# Side-chain replacements in a nanobody against a PEP-CTERM protein

The target was a PEP-CTERM sorting domain-containing protein from Cyanophyceae, possibly a single domain of it.

Target sequence: MNKYTSFLALAAAVGFLGAPVSANAFTLGGVINGEADFNKLGATIDVAAEGRIGDLSGAAEHEFNIHYDNENGHQIVPTEYRSFDWVNGQGEDFTLTFDDGTLTYEIGGKTLEYSITDTLNDLFIRTTARKQDNSVVVDNLILNGQAIAENSSFTCSEGCDYWNSSQYLWLTDLEESFTLTGTTTMTWTGDPRDLKDKDNPAPHRSELAFQVKLGDVIIGEGLADELATVPEPVSMSLFSVGVVSLAMASLRRQQKG

Starting nanobody, numbered sequentially along the chain: QVKLEESGGGLVQAGGSLRLSCAASGRTDGIDAMGWFRQTPGKERELVAAISLIDGSTHYADSVKGRFTISRDNAKSTVYLQMNSLKPEDTAVYYCAAFDDEYFGPYWGPGTQVTVSS

Computed backbone of the complex, before any changes:
């Protein structure tokens, strides 16, 4: 009785999949909760645009930066990166543009630029909050004119620890040029810059942060040949957007490298 | 510039134990977490266990919880994986990993073979 209704639903879905190819400026990779699940991807991150509160490298401040990695190791743009006044609970609109090898990051009337020689196929929006009742939300996302329904959002509840302090929104199959816009809202209770004892600071800790990380997801090369030996039912083999996107991202990275 | 050195792999009978060690050296001041992944032919790497160098909290895959224990040497960037009650399904190459989760990731060790015979 219920078996025949699935045919009608399948036919309708096929009709819609063929129409709006021009609307896909990217592929949704998924929402990833916590560092353990993010680390399973083995992503190679080349550059990160960020806003944050809290820093162990000195008198931690309200900051915005671009971080990048090159032959000289980890680098930061600009040298005076501690001058952005985040307002508790107030949304700040940002724009991130990659065009002709230049990454441009604009927020709160301030602009940073960095020249990148790498290709960038994957984008992760990370939200991090490490004190109870603090939160970061990145929403109102538009990538190349296409609205993104998903957000990156994290609120630290009682008992949040390192493994439960972040959320990532993953976008993949980026075009060679892109513009991302969104709104970042940081919300805190108490003093978000409650620094550790200066004689024994915790290393590399942001109390509140959002980051747009750009790079590539690494898919195990050599192991793709072994996938042909894994038996899967034909009806369960995947052609879902997520699996296809992962395979296409791997192929593009191999061509670019 | 992070270098990872692994030890402790080998052949063991089912029900036995092994202890893996991983030491990180070089630029370790950016490492937020360390852990172990494993990989068998034809499959993607899977997280086995990880520990934060920031707050010491741990994370385990469901398949190893209660049998494996990750720990760290607080004075050094060294982690240990105690593997008890080993099963043939635990046979894999085990990779140490170190993560700079704030910005960049990950650094991988060369891997060590663990073989559990039935």

All structures and binding effects described here were predicted by computation, and none was measured.

## Design 1: p.Glu102Asp and p.Pro106Arg

Two replacements in the nanobody's CDR3, p.Glu102Asp and p.Pro106Arg, were together predicted to boost binding over the starting sequence, the first reference. Glu102 had formed salt bridges with target Arg126 and Arg130 and hydrogen bonds with Ser206 and Gln211. In the shifted pose, the shorter Asp102 only grazed target Glu50, Arg52, Gln211 and Lys213.

Pro106 had scarcely reached the target, whereas Arg106 lay against target Asn39 and hydrogen-bonded to its side chain and backbone. Arginine's reach may have helped, but neither replacement was tested alone. Both were carried into the new reference.

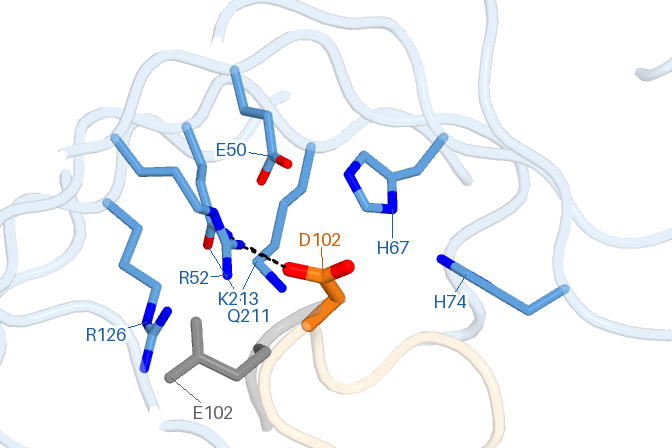
The p.Glu102Asp site, with the old side chain in gray, the new one in orange, and target residues including Arg126, Gln211 and Lys213 in blue. In every panel, a dashed line is a polar contact in that particular model; a bond that most other predictions lack is treated as absent in the text.

## Design 2: p.Gly105Arg

The calculation favored p.Gly105Arg, also in CDR3. Glycine, which has no side chain, had made no lasting contact. Arginine formed a salt bridge with target Asp69 and a hydrogen bond to the backbone of Asn70. Pairing with this acidic strand residue plausibly outweighed the hydrogen bonds that binder Ile31 and Ser57 lost as the pose moved. This design became the reference.

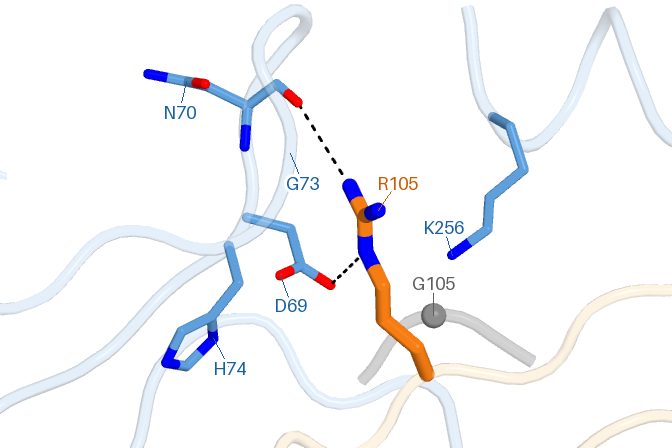
The p.Gly105Arg site near target Asp69 and Asn70, with the old binder laid onto the new pose.

## Design 3: p.Tyr103Asn

Predicted binding stayed about level with p.Tyr103Asn in CDR3. The tyrosine had no consistent target contact in this reference. The smaller asparagine hydrogen-bonded to Glu35 and Asn39 and rested against Phe38, all on a target helix. New hydrogen bonds need not bring a net gain, since polar groups give up water to form them, and that may have applied here. Tyr103 was kept.

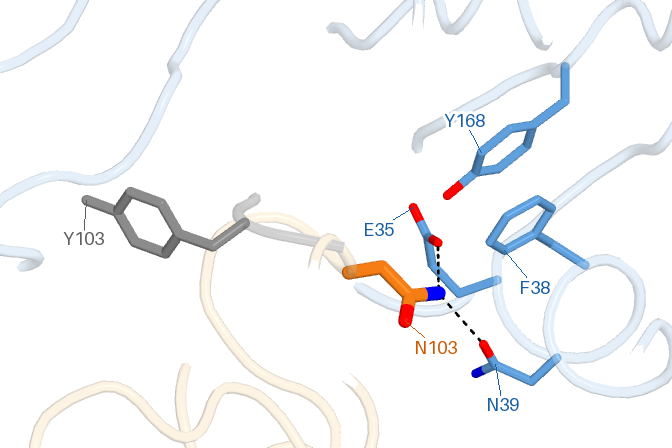
The p.Tyr103Asn site beside target Glu35, Phe38 and Asn39, with the old binder superimposed on the new pose.

## Design 4: p.Asp55Ile

In CDR2, p.Asp55Ile was predicted to diminish binding sharply. Asp55 had hydrogen-bonded to the backbone of target Tyr162, which a hydrocarbon side chain cannot do. Isoleucine lay against target Pro203 instead. The pose changed, and binder Ala33, Ile54 and Ser57 lost their packing against target Trp163, Tyr162 and Asp161, respectively. This suggested that the aspartate helped hold the nanobody on that target loop. The reference was unchanged.

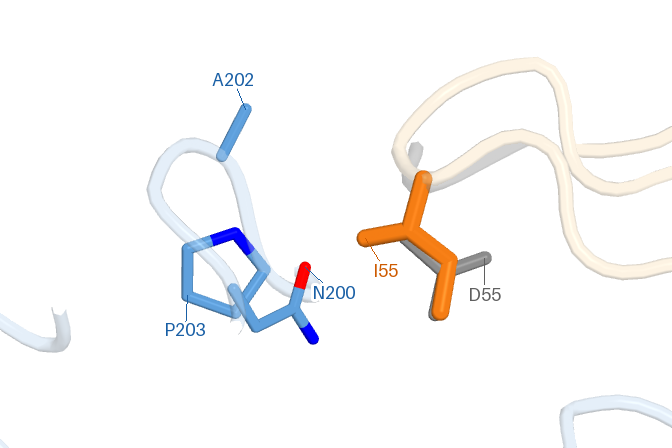
The p.Asp55Ile site near target Ala202 and Pro203, with the old binder laid onto the new pose.

## Design 5: p.Ala50Tyr

The CDR2 replacement p.Ala50Tyr was neither favored nor disfavored by the calculation. Alanine had touched target Trp163, and the much larger tyrosine also reached Ala36 and Asn39. Meanwhile, binder Asp32 and Ala33 came away from target Tyr162, and binder Leu47 from target Ala36. The ring seemed to redistribute the packing without improving it, and Ala50 stayed.

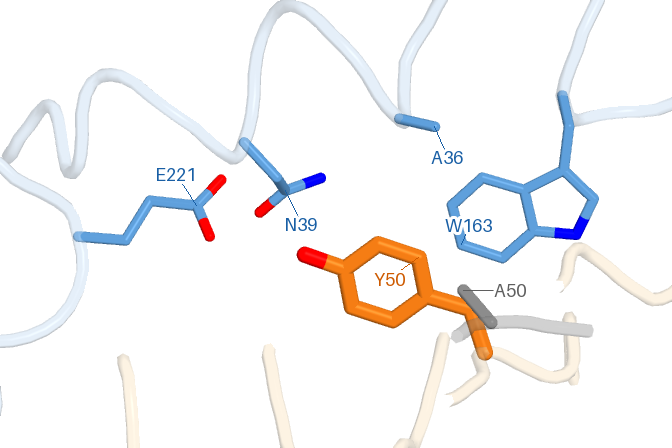
The p.Ala50Tyr site with target Ala36, Asn39 and Trp163.

## Design 6: p.Ala33Val

With p.Ala33Val in CDR1, binding was predicted to receive a boost. Valine met the same target residues as alanine, Tyr162 and Trp163, but its branched side chain probably fitted more snugly against their aromatic rings. As the pose adjusted, binder Asp55 and Asp101 gained packing against Tyr162, although Asp32 lost it. Binder Ser57 also recovered its hydrogen bond to Trp163. This design became the reference.

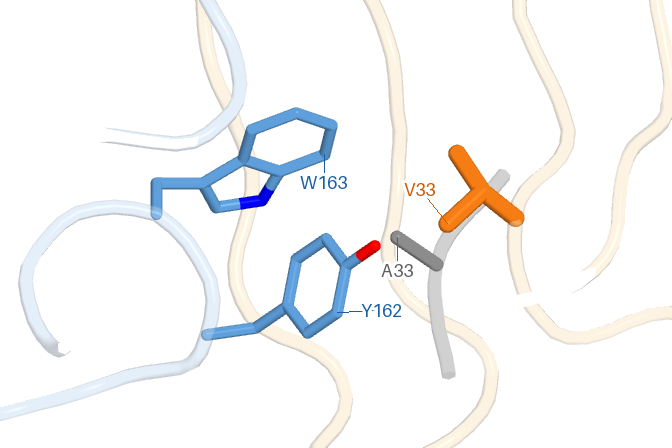
The p.Ala33Val site beside target Tyr162 and Trp163.

## Design 7: p.Arg27Ser and p.Phe104Leu

Combining p.Arg27Ser in CDR1 with p.Phe104Leu in CDR3 left predicted binding essentially unchanged. Arg27 had only brushed the target loop from Glu71 to Gly73, and serine made no stable contact. Phe104 had rested on target Ile45, Asp46, Val47, His67, Tyr68 and Asp69. Leucine preserved much of this, losing Val47 and Asp69 but gaining His74. The patch therefore seemed to accept a large hydrophobic side chain without requiring a ring. Neither replacement was kept.

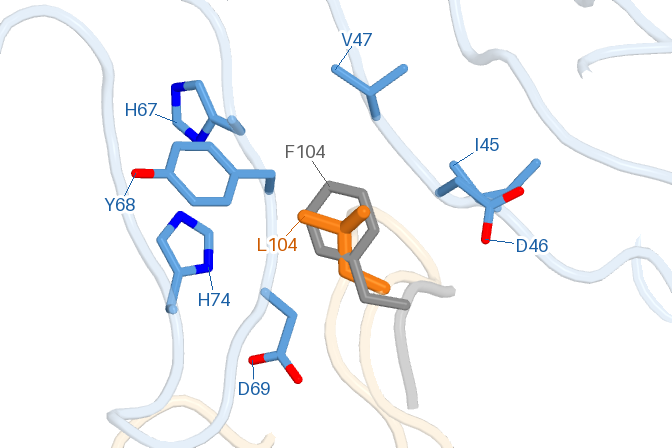
The p.Phe104Leu site among target residues including Ile45, Val47, His67 and His74.

## Design 8: p.Arg27His and p.Ile54Gln

The calculation was indifferent to p.Arg27His in CDR1 paired with p.Ile54Gln in CDR2. Histidine lost the faint contacts of Arg27. Ile54 had lain against target Tyr162 and Arg205, while glutamine kept the Tyr162 contact and hydrogen-bonded to Arg130. Packing against one arginine was thus exchanged for a polar bond to another, apparently an even trade. The reference stood.

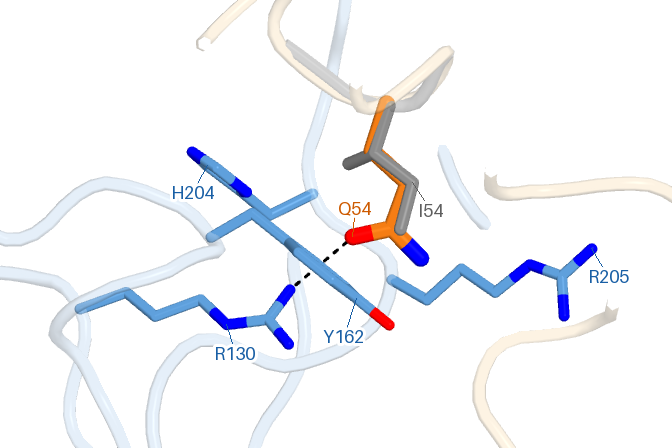
The p.Ile54Gln site with target Arg130, Tyr162 and Arg205, the old binder superimposed on the new pose.

## Design 9: p.Phe99Arg

No clear change in predicted binding followed p.Phe99Arg in CDR3. Phenylalanine had leaned on target Asn39, whereas arginine hydrogen-bonded to Tyr162. Binder Tyr103, which in this reference hydrogen-bonded to Asn39, lost that bond and gained one to the backbone of target Glu35. The gains and losses may have cancelled, and Phe99 was retained.

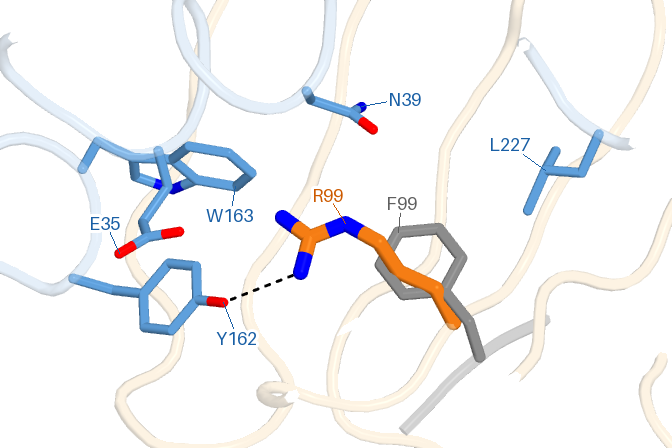
The p.Phe99Arg site near target Glu35, Asn39 and Tyr162.

## Design 10: p.Thr58Ile

The CDR2 replacement p.Thr58Ile was predicted to be roughly neutral for binding. Threonine and isoleucine both just skimmed target Trp163, so the extra hydrophobic surface probably had little to bury itself against. Binder Ile54 also slipped off target Arg205. The replacement was not adopted.

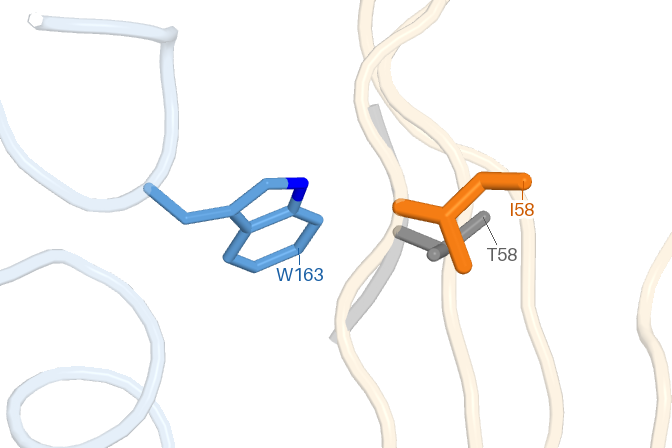
The p.Thr58Ile site with target Trp163.

## Design 11: p.Arg27Asn and p.Val33Leu

Together, the CDR1 replacements p.Arg27Asn and p.Val33Leu made little difference to computed binding. Asparagine, like serine and histidine before it, found no regular partner at position 27. Leu33 kept valine's contact with target Tyr162 but not with Trp163, and binder Arg106 lost a hydrogen bond to target Asn39. With the caveat that the replacements came as a pair, growth beyond valine appeared to offer nothing further. Arg27 and Val33 remained.

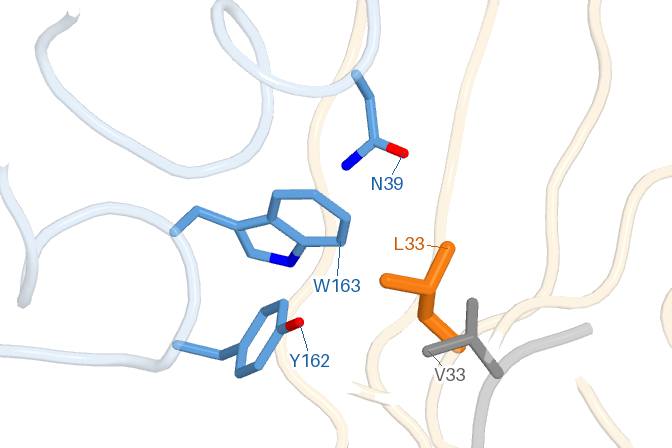
The p.Val33Leu site with target Asn39, Tyr162 and Trp163.

## Design 12: p.Tyr107Phe

At the end of CDR3, p.Tyr107Phe left predicted binding much as it was. Neither ring engaged the target consistently, so removing the hydroxyl presumably cost no interaction and created none. Tyr107 stayed in the reference.

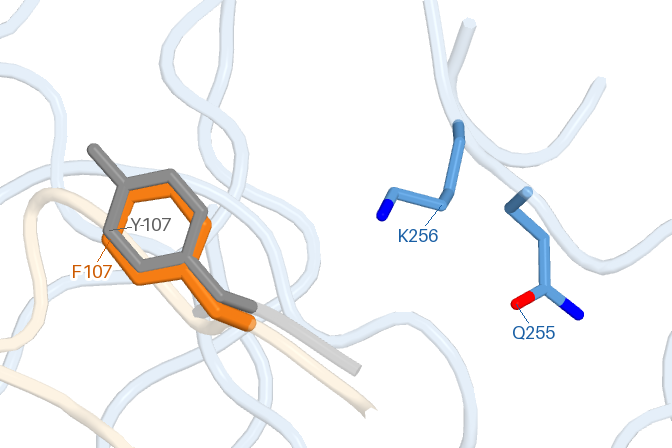
The p.Tyr107Phe site with target Gln255 and Lys256.

## Design 13: p.Asp102Asn

The calculation showed no preference between the reference and p.Asp102Asn in CDR3. In this reference, Asp102 hydrogen-bonded to target Gln211 and formed a salt bridge with Lys213, but it also sat near the like charge of Glu50. Neutral asparagine kept the hydrogen bond while shedding both the attraction and the repulsion, which may have balanced. Asp102 was kept.

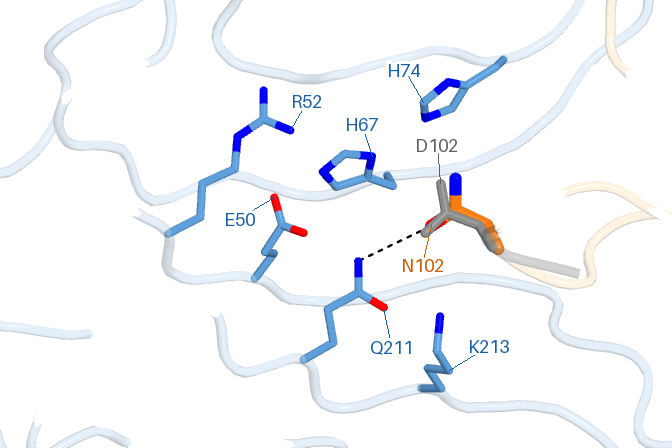
The p.Asp102Asn site among target Glu50, Gln211 and Lys213.

## Design 14: p.Asp55Ser and p.Arg105Ile

The pairing of p.Asp55Ser in CDR2 with p.Arg105Ile in CDR3 was strongly disfavored by the calculation. Although polar, Ser55 did not preserve aspartate's hydrogen bond to the target Tyr162 backbone, and it lay against Pro203 as Ile55 had. Binder Ser52 and Ile54 came off Tyr162, and Ser57 came off target Asp161. Ile105 touched target His74 but could not reproduce the salt bridge with Asp69. Earlier designs had pointed to both lost interactions as valuable, so either or both could have caused the decline. Neither replacement was carried forward.

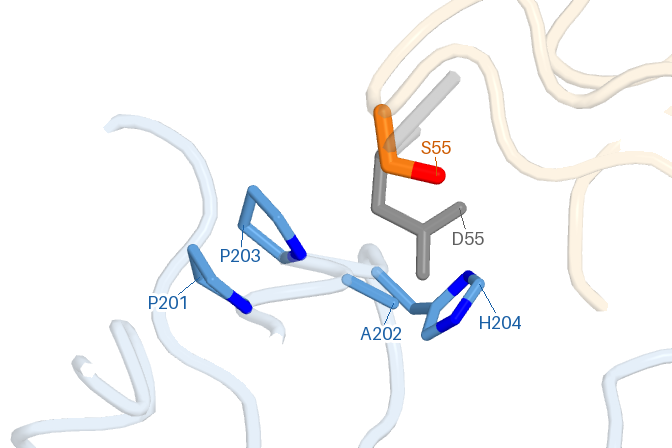
The p.Asp55Ser site near target Pro203 and His204, with the old binder laid onto the new pose.

## The final nanobody

The best overall was design 6, which carried p.Ala33Val, p.Glu102Asp, p.Gly105Arg and p.Pro106Arg. It was very strongly favored over the starting nanobody, and its interface was predicted with confidence.

Final sequence: QVKLEESGGGLVQAGGSLRLSCAASGRTDGIDVMGWFRQTPGKERELVAAISLIDGSTHYADSVKGRFTISRDNAKSTVYLQMNSLKPEDTAVYYCAAFDDDYFRRYWGPGTQVTVSS

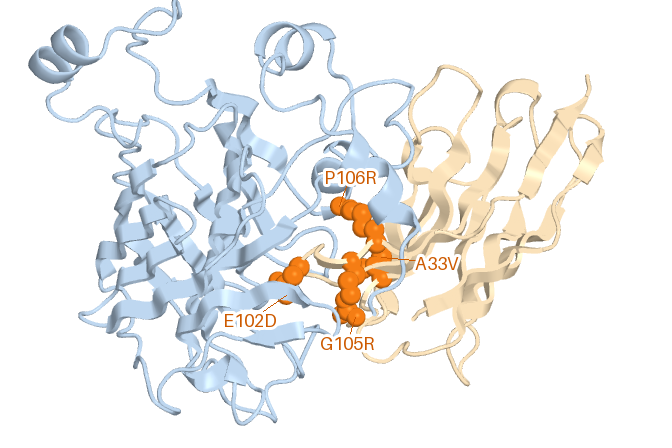
The whole final complex, with the target in pale blue, the binder in pale orange and side chains that differ from the start as orange spheres.

## What the predictions favored for this target

The target loop bearing Tyr162 and Trp163 was a main anchor. The predictions favored valine over alanine at binder position 33, against those rings, and aspartate at 55, bonded to the loop's backbone. Binder Ala50, Ser52, Ile54, Ser57 and His59 completed this patch.

CDR3 supplied the other anchor. The calculations supported a large hydrophobic residue at 104, over the target strands carrying Ile45 and His67, and arginine at 105, paired with target Asp69. Arg106 and Tyr103 hydrogen-bonded to target Asn39 in the final model, although Arg106 was only tested alongside Asp102. Position 102, among mixed target charges, accepted either aspartate or asparagine.

The changes to avoid, according to the predictions, were those that gave up Asp55 and, less directly, Arg105. Extra bulk at 50 brought no computed benefit, nor did the replacements tried at the peripheral positions 27, 58 and 107.